User: A loop methionine sits among the helices and loops of a site on my target, the UPF0125 protein HMPREF9064_0448 from Pseudomonadota. What does a 63-residue minibinder need there?

Target: MANKINIQITYAFPDHHYLKTFSVDEGTMVQTAIVQSGILQQFNDIDLRTNKIGIFSRPVKLNDQLKEGDRIEIYRPLLADPKEIRRKRAEEQAKKK

Starting binder: SLLNQYRKVLVAVEDEEEVRSFIADLTREAKKANPSERAQIEEARRIAEVQLREMEAERARRQ

Backbone model:
């Protein structure tokens, strides 16, 4: 009776995306899927207090259950804001004139 | 380590219901795990249980 579902997990960087497809038991919570994916071991800079998590651009809780075809999205950390980095680049380019 | 990964999850869990869900989830995962992984999962569960007791005590003091 333990059915498997296929899900994805992604972690976005400014210039690339990590994406993994894997199977979990039906009803698996977001938190367990994150651990089972191995993503926290692969990227030790992920801090779930600051990296927001969503499914299809909607915020989710760590104890929400997954459905077939869900993609867990770990958003960029607030401590390393890519928007601020882009702003600094624009300022540097303006100075090159 | 598996224990460290679960601790990273636990530090992001903010309310008592979420901690209870985390504990329940670890109980289910421990049943599936090999002996080495089970020991780590059970330690994470113990840490979460202590945290839940502390949260309950803090709520009681505020009420």
């Amino acid at each position: 009776m333990a059915n498997k579902i296929n899900i994805q997990i992604t972690y976005a960087f400014p210039d690339h995306h990590y994406l993994k497809t894997f199977s979990v038991d039906e009803g698996t919570m977001v938190q367990t899927a994150i651990v089972q994916s191995g993503i926290l071991q692969q990227f030790n800079d992920i801090d779930l207090r600051t990296n927001k998590i969503g499914i299809f651009s909607r915020p989710v809780k760590l104890n929400d259950q997954l459905k077939e075809g869900d993609r867990i999205e770990i958003y960029r950390p607030l401590l390393a804001d890519p928007k601020e980095i882009r702003r600094k680049r624009a300022e540097e380019q303006a100075k090159k004139k | 380590s598996l224990l460290n990964q679960y601790r990273k999850v636990l530090v992001a869990v903010e309310d008592e219901e979420e901690v209870r869900s985390f504990i329940a989830d670890l109980t289910r995962e421990a049943k599936k795990a090999n002996p080495s992984e089970r020991a780590q999962i059970e330690e994470a569960r113990r840490i979460a249980e202590v945290q839940l007791r502390e949260m309950e005590a803090e709520r009681a003091r505020r009420q």

Model: Every structure and binding verdict here comes from computation, not experiment. The binder's first helix lies against target Val35, Leu40, Gln41, Leu48 and Arg49. Its second meets that methionine, Met29, along with target Asp25, Gln31, Thr32 and Asn63.

User: Suppose the first trial introduces Gln5Tyr into the binder. What happens to binding?

Model: It probably weakens sharply. Gln5, in the first helix, rests against target Leu40 and Gln41. With tyrosine the binder cannot be placed reliably, perhaps because the rigid ring fits poorly there.

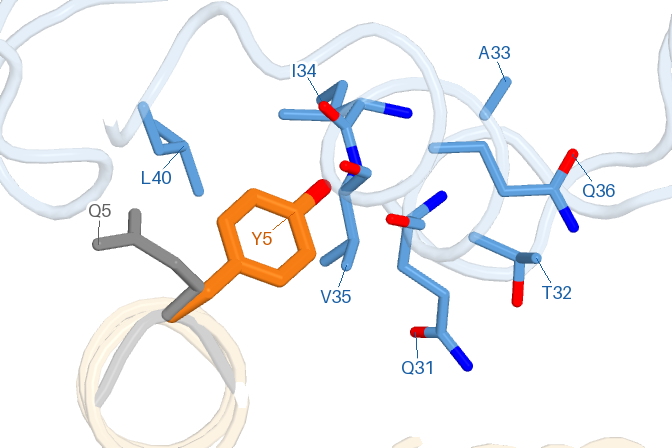
Gln5Tyr overlaid on the earlier pose near target Val35 and Leu40, with the old side chain gray, the new one orange and target residues blue. In every panel, a dashed line is a polar contact in that particular model; the discussion ignores those that don't recur across predictions.

User: Does Ala12Glu make the binder less effective?

Model: Yes, far less, by prediction. Ala12 nestles against target Leu48 and Arg49. Glutamate could in principle pair with arginine, but no convincing complex emerges, suggesting too little room.

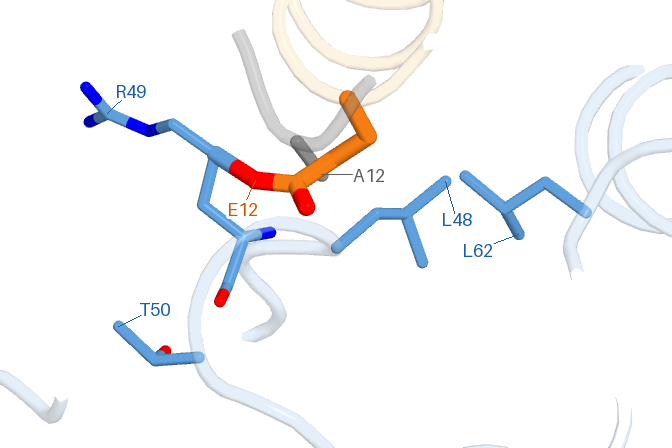
Ala12Glu beside target Leu48 and Arg49.

User: So if I introduce Val13Leu, does binding go down?

Model: No, predicted binding goes up. In a binder loop, valine only grazes target Leu62, while the longer leucine settles against it, plausibly burying more nonpolar surface. Binder Val9 also gains contact with target Gln31. This becomes the working design.

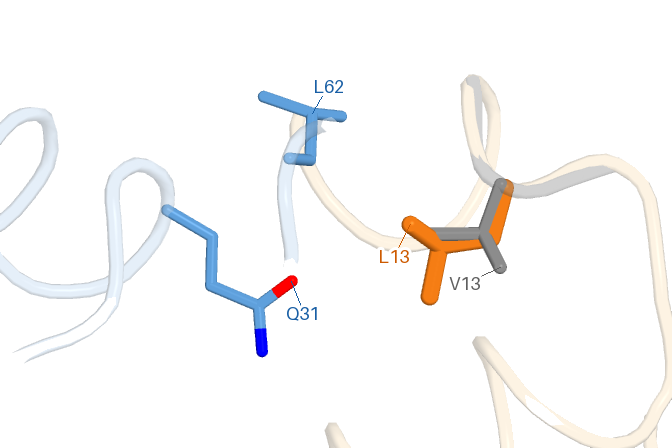
Val13Leu with target Gln31 and Leu62.

User: Suppose I add Glu18Met. What happens?

Model: Binding likely becomes much weaker. Glu18, in the second helix, just brushes target Asn63. The variant has no dependable placement, and that faint contact doesn't explain the loss.

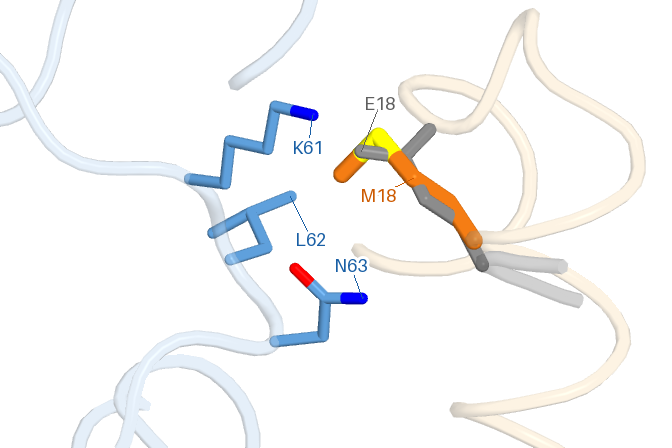
Glu18Met near target Lys61, Leu62 and Asn63.

User: Does Val11Ala render the binder less effective?

Model: No, it is predicted to be about equally effective. Valine leans on target Arg49 and alanine hardly reaches it, so that contact seems dispensable. The working design keeps valine.

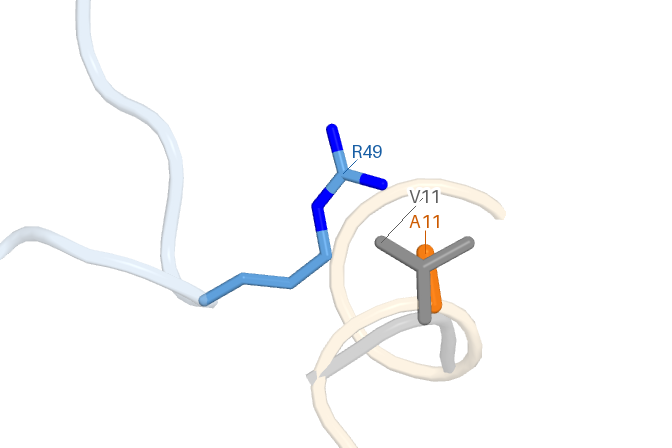
Val11Ala beside target Arg49.

User: If I introduce Tyr6Ile, does binding go down?

Model: Yes, it is expected to drop steeply. Tyr6 lies against target Val35, and with isoleucine the binding arrangement is uncertain. A short, branched side chain may be unable to replace the broad ring.

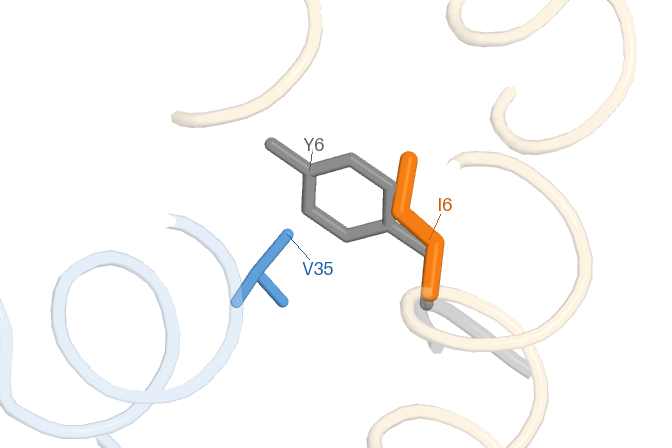
Tyr6Ile beside target Val35.

User: What would Val11Asp do to binding?

Model: Probably very little. Despite its complementary charge, aspartate only skims target Arg49, which valine rests against. Val11 stays.

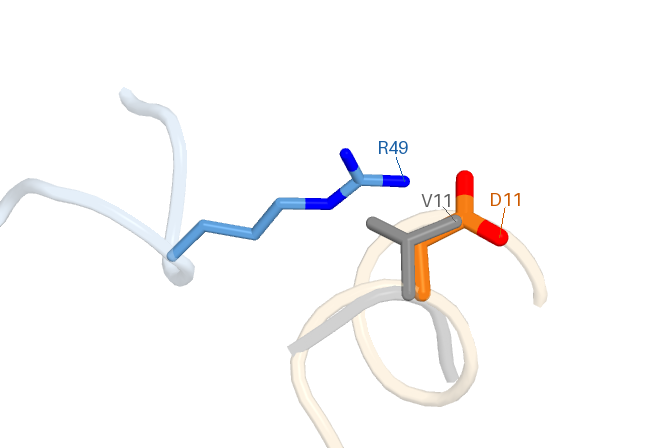
Val11Asp beside target Arg49.

User: Does Phe22Asn make the binder less effective?

Model: No, predicted binding is about the same. Either side chain makes only glancing contact from the second helix to target Gln31, so the ring appears unnecessary here. The working design retains Phe22.

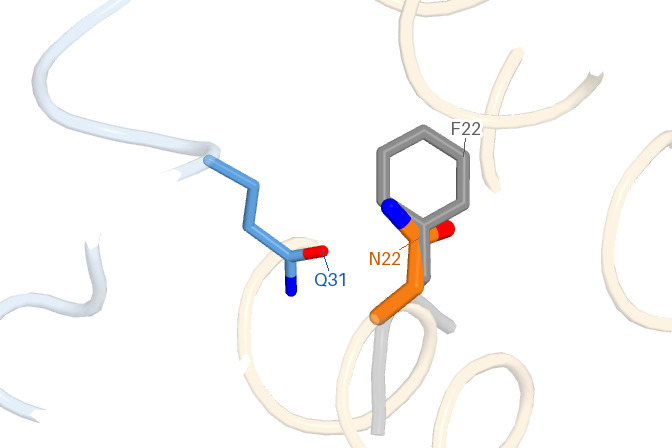
Phe22Asn near target Gln31.

User: So if one trial combines Glu18Met/Leu26Ala, does binding go down?

Model: No, computed binding goes up, and both mutations carry forward. Met18 trades glutamate's faint touch on target Asn63 for nonpolar contact with target Leu62, and binder Asp25 gains packing against target Thr32. Binder position 26 has no lasting target contact before or after. Since Glu18Met alone fares badly, Ala26 may help the second helix settle differently, but it is never tested separately.

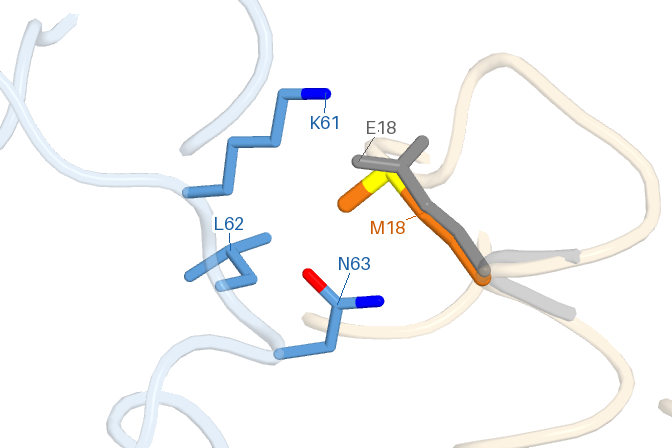
Glu18Met, one of the pair, near target Lys61, Leu62 and Asn63.

User: Suppose Ile47Glu comes next. What happens?

Model: Probably little change in binding. Position 47 is in the binder's third helix, where neither residue steadily meets the target. The working design is unchanged.

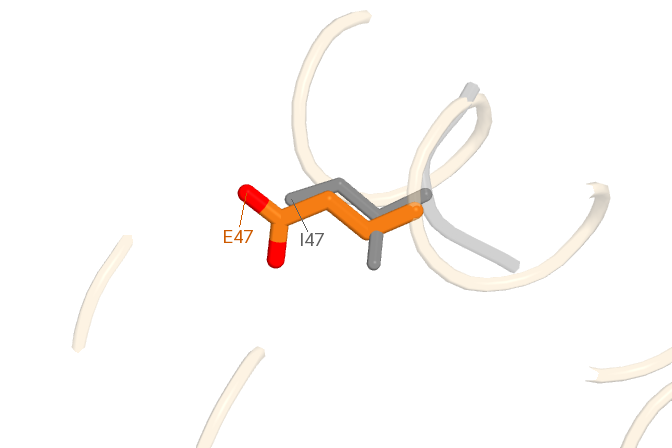
Ile47Glu, with no target residue close enough to draw.

User: Does Ser21Arg/Phe22His render the binder less effective?

Model: Yes, much less, by prediction. In the working design, Ser21 sits against target Met29 and Phe22 grazes target Gln31. The double mutant finds no trustworthy fit. Arginine may crowd the interface, but either mutation, or both, could be responsible.

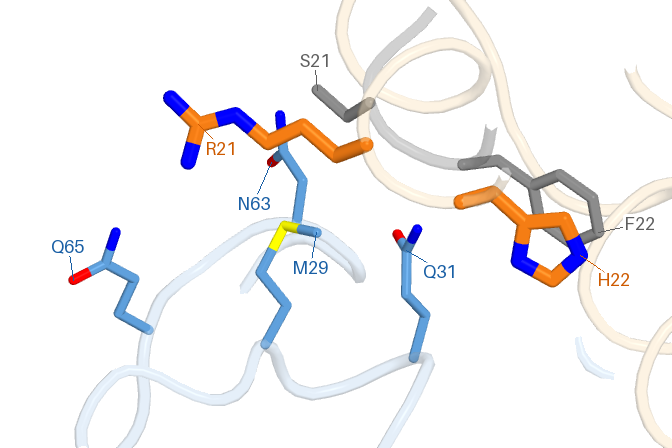
Ser21Arg/Phe22His near target Met29, Gln31 and Asn63.

User: If I try Tyr6Ile on this working design, does binding go down?

Model: Yes, predicted binding again falls sharply. Tyrosine still covers target Val35, and isoleucine again leaves the complex unresolved, strengthening the case for the ring.

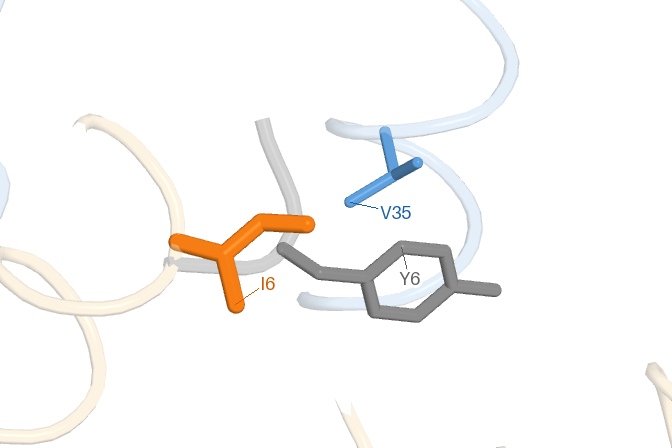
Tyr6Ile overlaid on the earlier pose beside target Val35.

User: Suppose I introduce Phe22Tyr. What happens to binding?

Model: It probably weakens greatly, with no reliable placement of the binder. Phenylalanine's slight contact with target Gln31 doesn't explain this. Asparagine is tolerated in an earlier trial, so the trouble may be tyrosine's extra length more than its polarity.

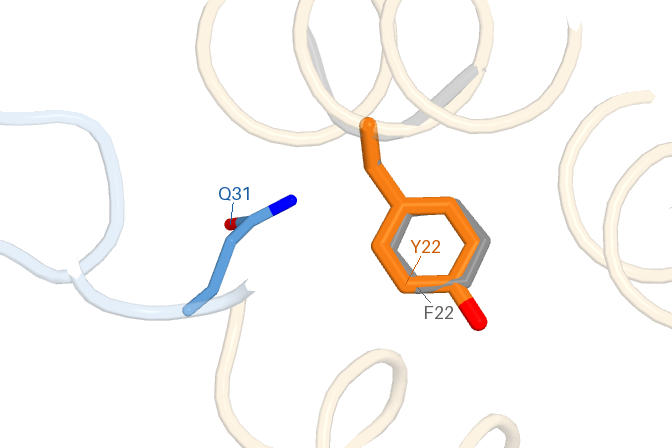
Phe22Tyr overlaid on the earlier pose near target Gln31.

User: Does Ser21Asp make the binder less effective?

Model: No, more effective, as modelled. Aspartate keeps serine's contact with target Met29 and also touches and hydrogen-bonds to target Asn63, which binder Met18 now contacts too. A carboxylate readily accepts hydrogen bonds, which may explain the gain. Asp21 joins the working design.

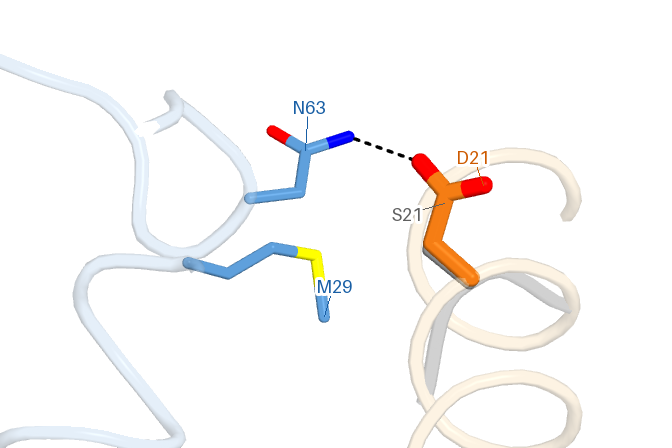
Ser21Asp with target Met29 and Asn63.

User: So if I introduce Phe22Tyr alongside Asp21, does binding go down?

Model: Yes, a large drop is predicted again. Phe22 still scarcely reaches target Gln31, and tyrosine again leaves the binder's position in doubt. Phenylalanine stays.

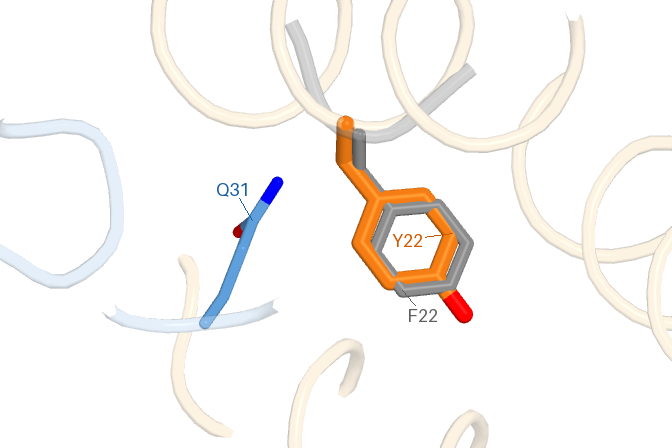
Phe22Tyr near target Gln31.

User: Suppose I return to Ile47Glu now. What happens?

Model: Binding likely improves, and the working design takes Glu47. Neither residue holds a contact with the target, so the interface offers no explanation. Given the earlier neutral trial, the effect may depend on Asp21 or reflect variation between predictions.

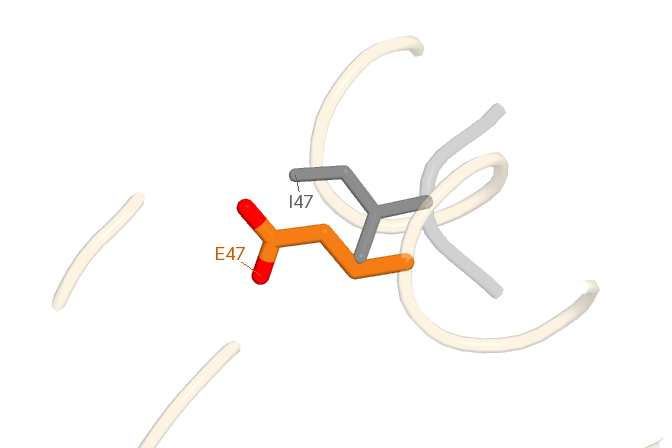
Ile47Glu, with no target residue within drawing range.

User: Does Met18Phe render the binder less effective?

Model: Yes, predicted binding is weaker. Methionine lies against target Leu62, whereas phenylalanine meets target Lys61 and Asn63. The flexible chain may reach the nonpolar leucine more easily than a rigid ring can. Met18 stays.

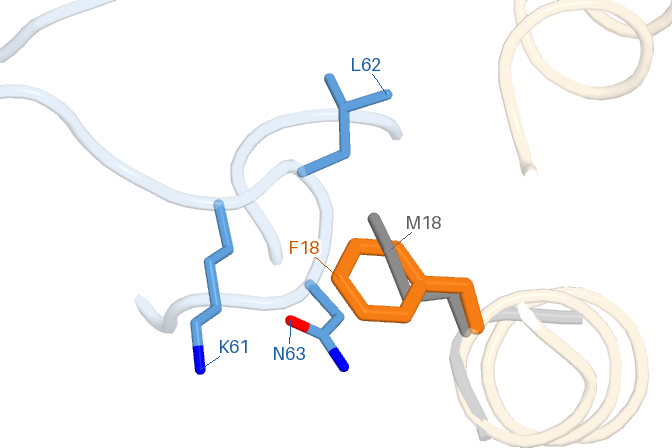
Met18Phe near target Lys61, Leu62 and Asn63.

User: Which design comes out best overall?

Model: The one carrying Val13Leu/Glu18Met/Ser21Asp/Leu26Ala/Ile47Glu. Its predicted binding is far better than the start's, and its interface is modelled with confidence.

Final binder: SLLNQYRKVLVALEDEEMVRDFIADATREAKKANPSERAQIEEARREAEVQLREMEAERARRQ

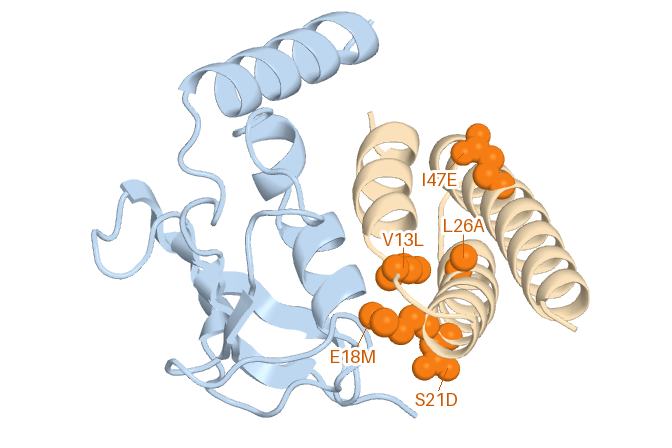
The whole final complex, with the target pale blue, the binder pale orange and side chains that differ from the start as orange spheres.

User: What does this target want from a binder?

Model: In the binder's first helix, the predictions favor Gln5 against target Val35, Leu40 and Gln41, an aromatic Tyr6 on target Val35, and a small Ala12 against target Leu48 and Arg49. Position 11 is more forgiving. For target Leu62, they favor nonpolar side chains with reach: Leu13 and a flexible Met18, the latter accompanied by Ala26.

Further along the second helix, they favor a short hydrogen-bond acceptor, Asp21, beside target Met29 and Asn63. Binder Asp25 and Glu29 hydrogen-bond to target Thr32 and Gln36 respectively, and binder Lys32 forms a salt bridge with target Asp25, though no trial varies these three. Away from the interface, Glu47 is favored only in the trial with Asp21 present.

The predictions argue against tyrosine at binder positions 5 or 22, isoleucine at 6, glutamate at 12, phenylalanine at 18, Met18 without Ala26, and Arg21 together with His22.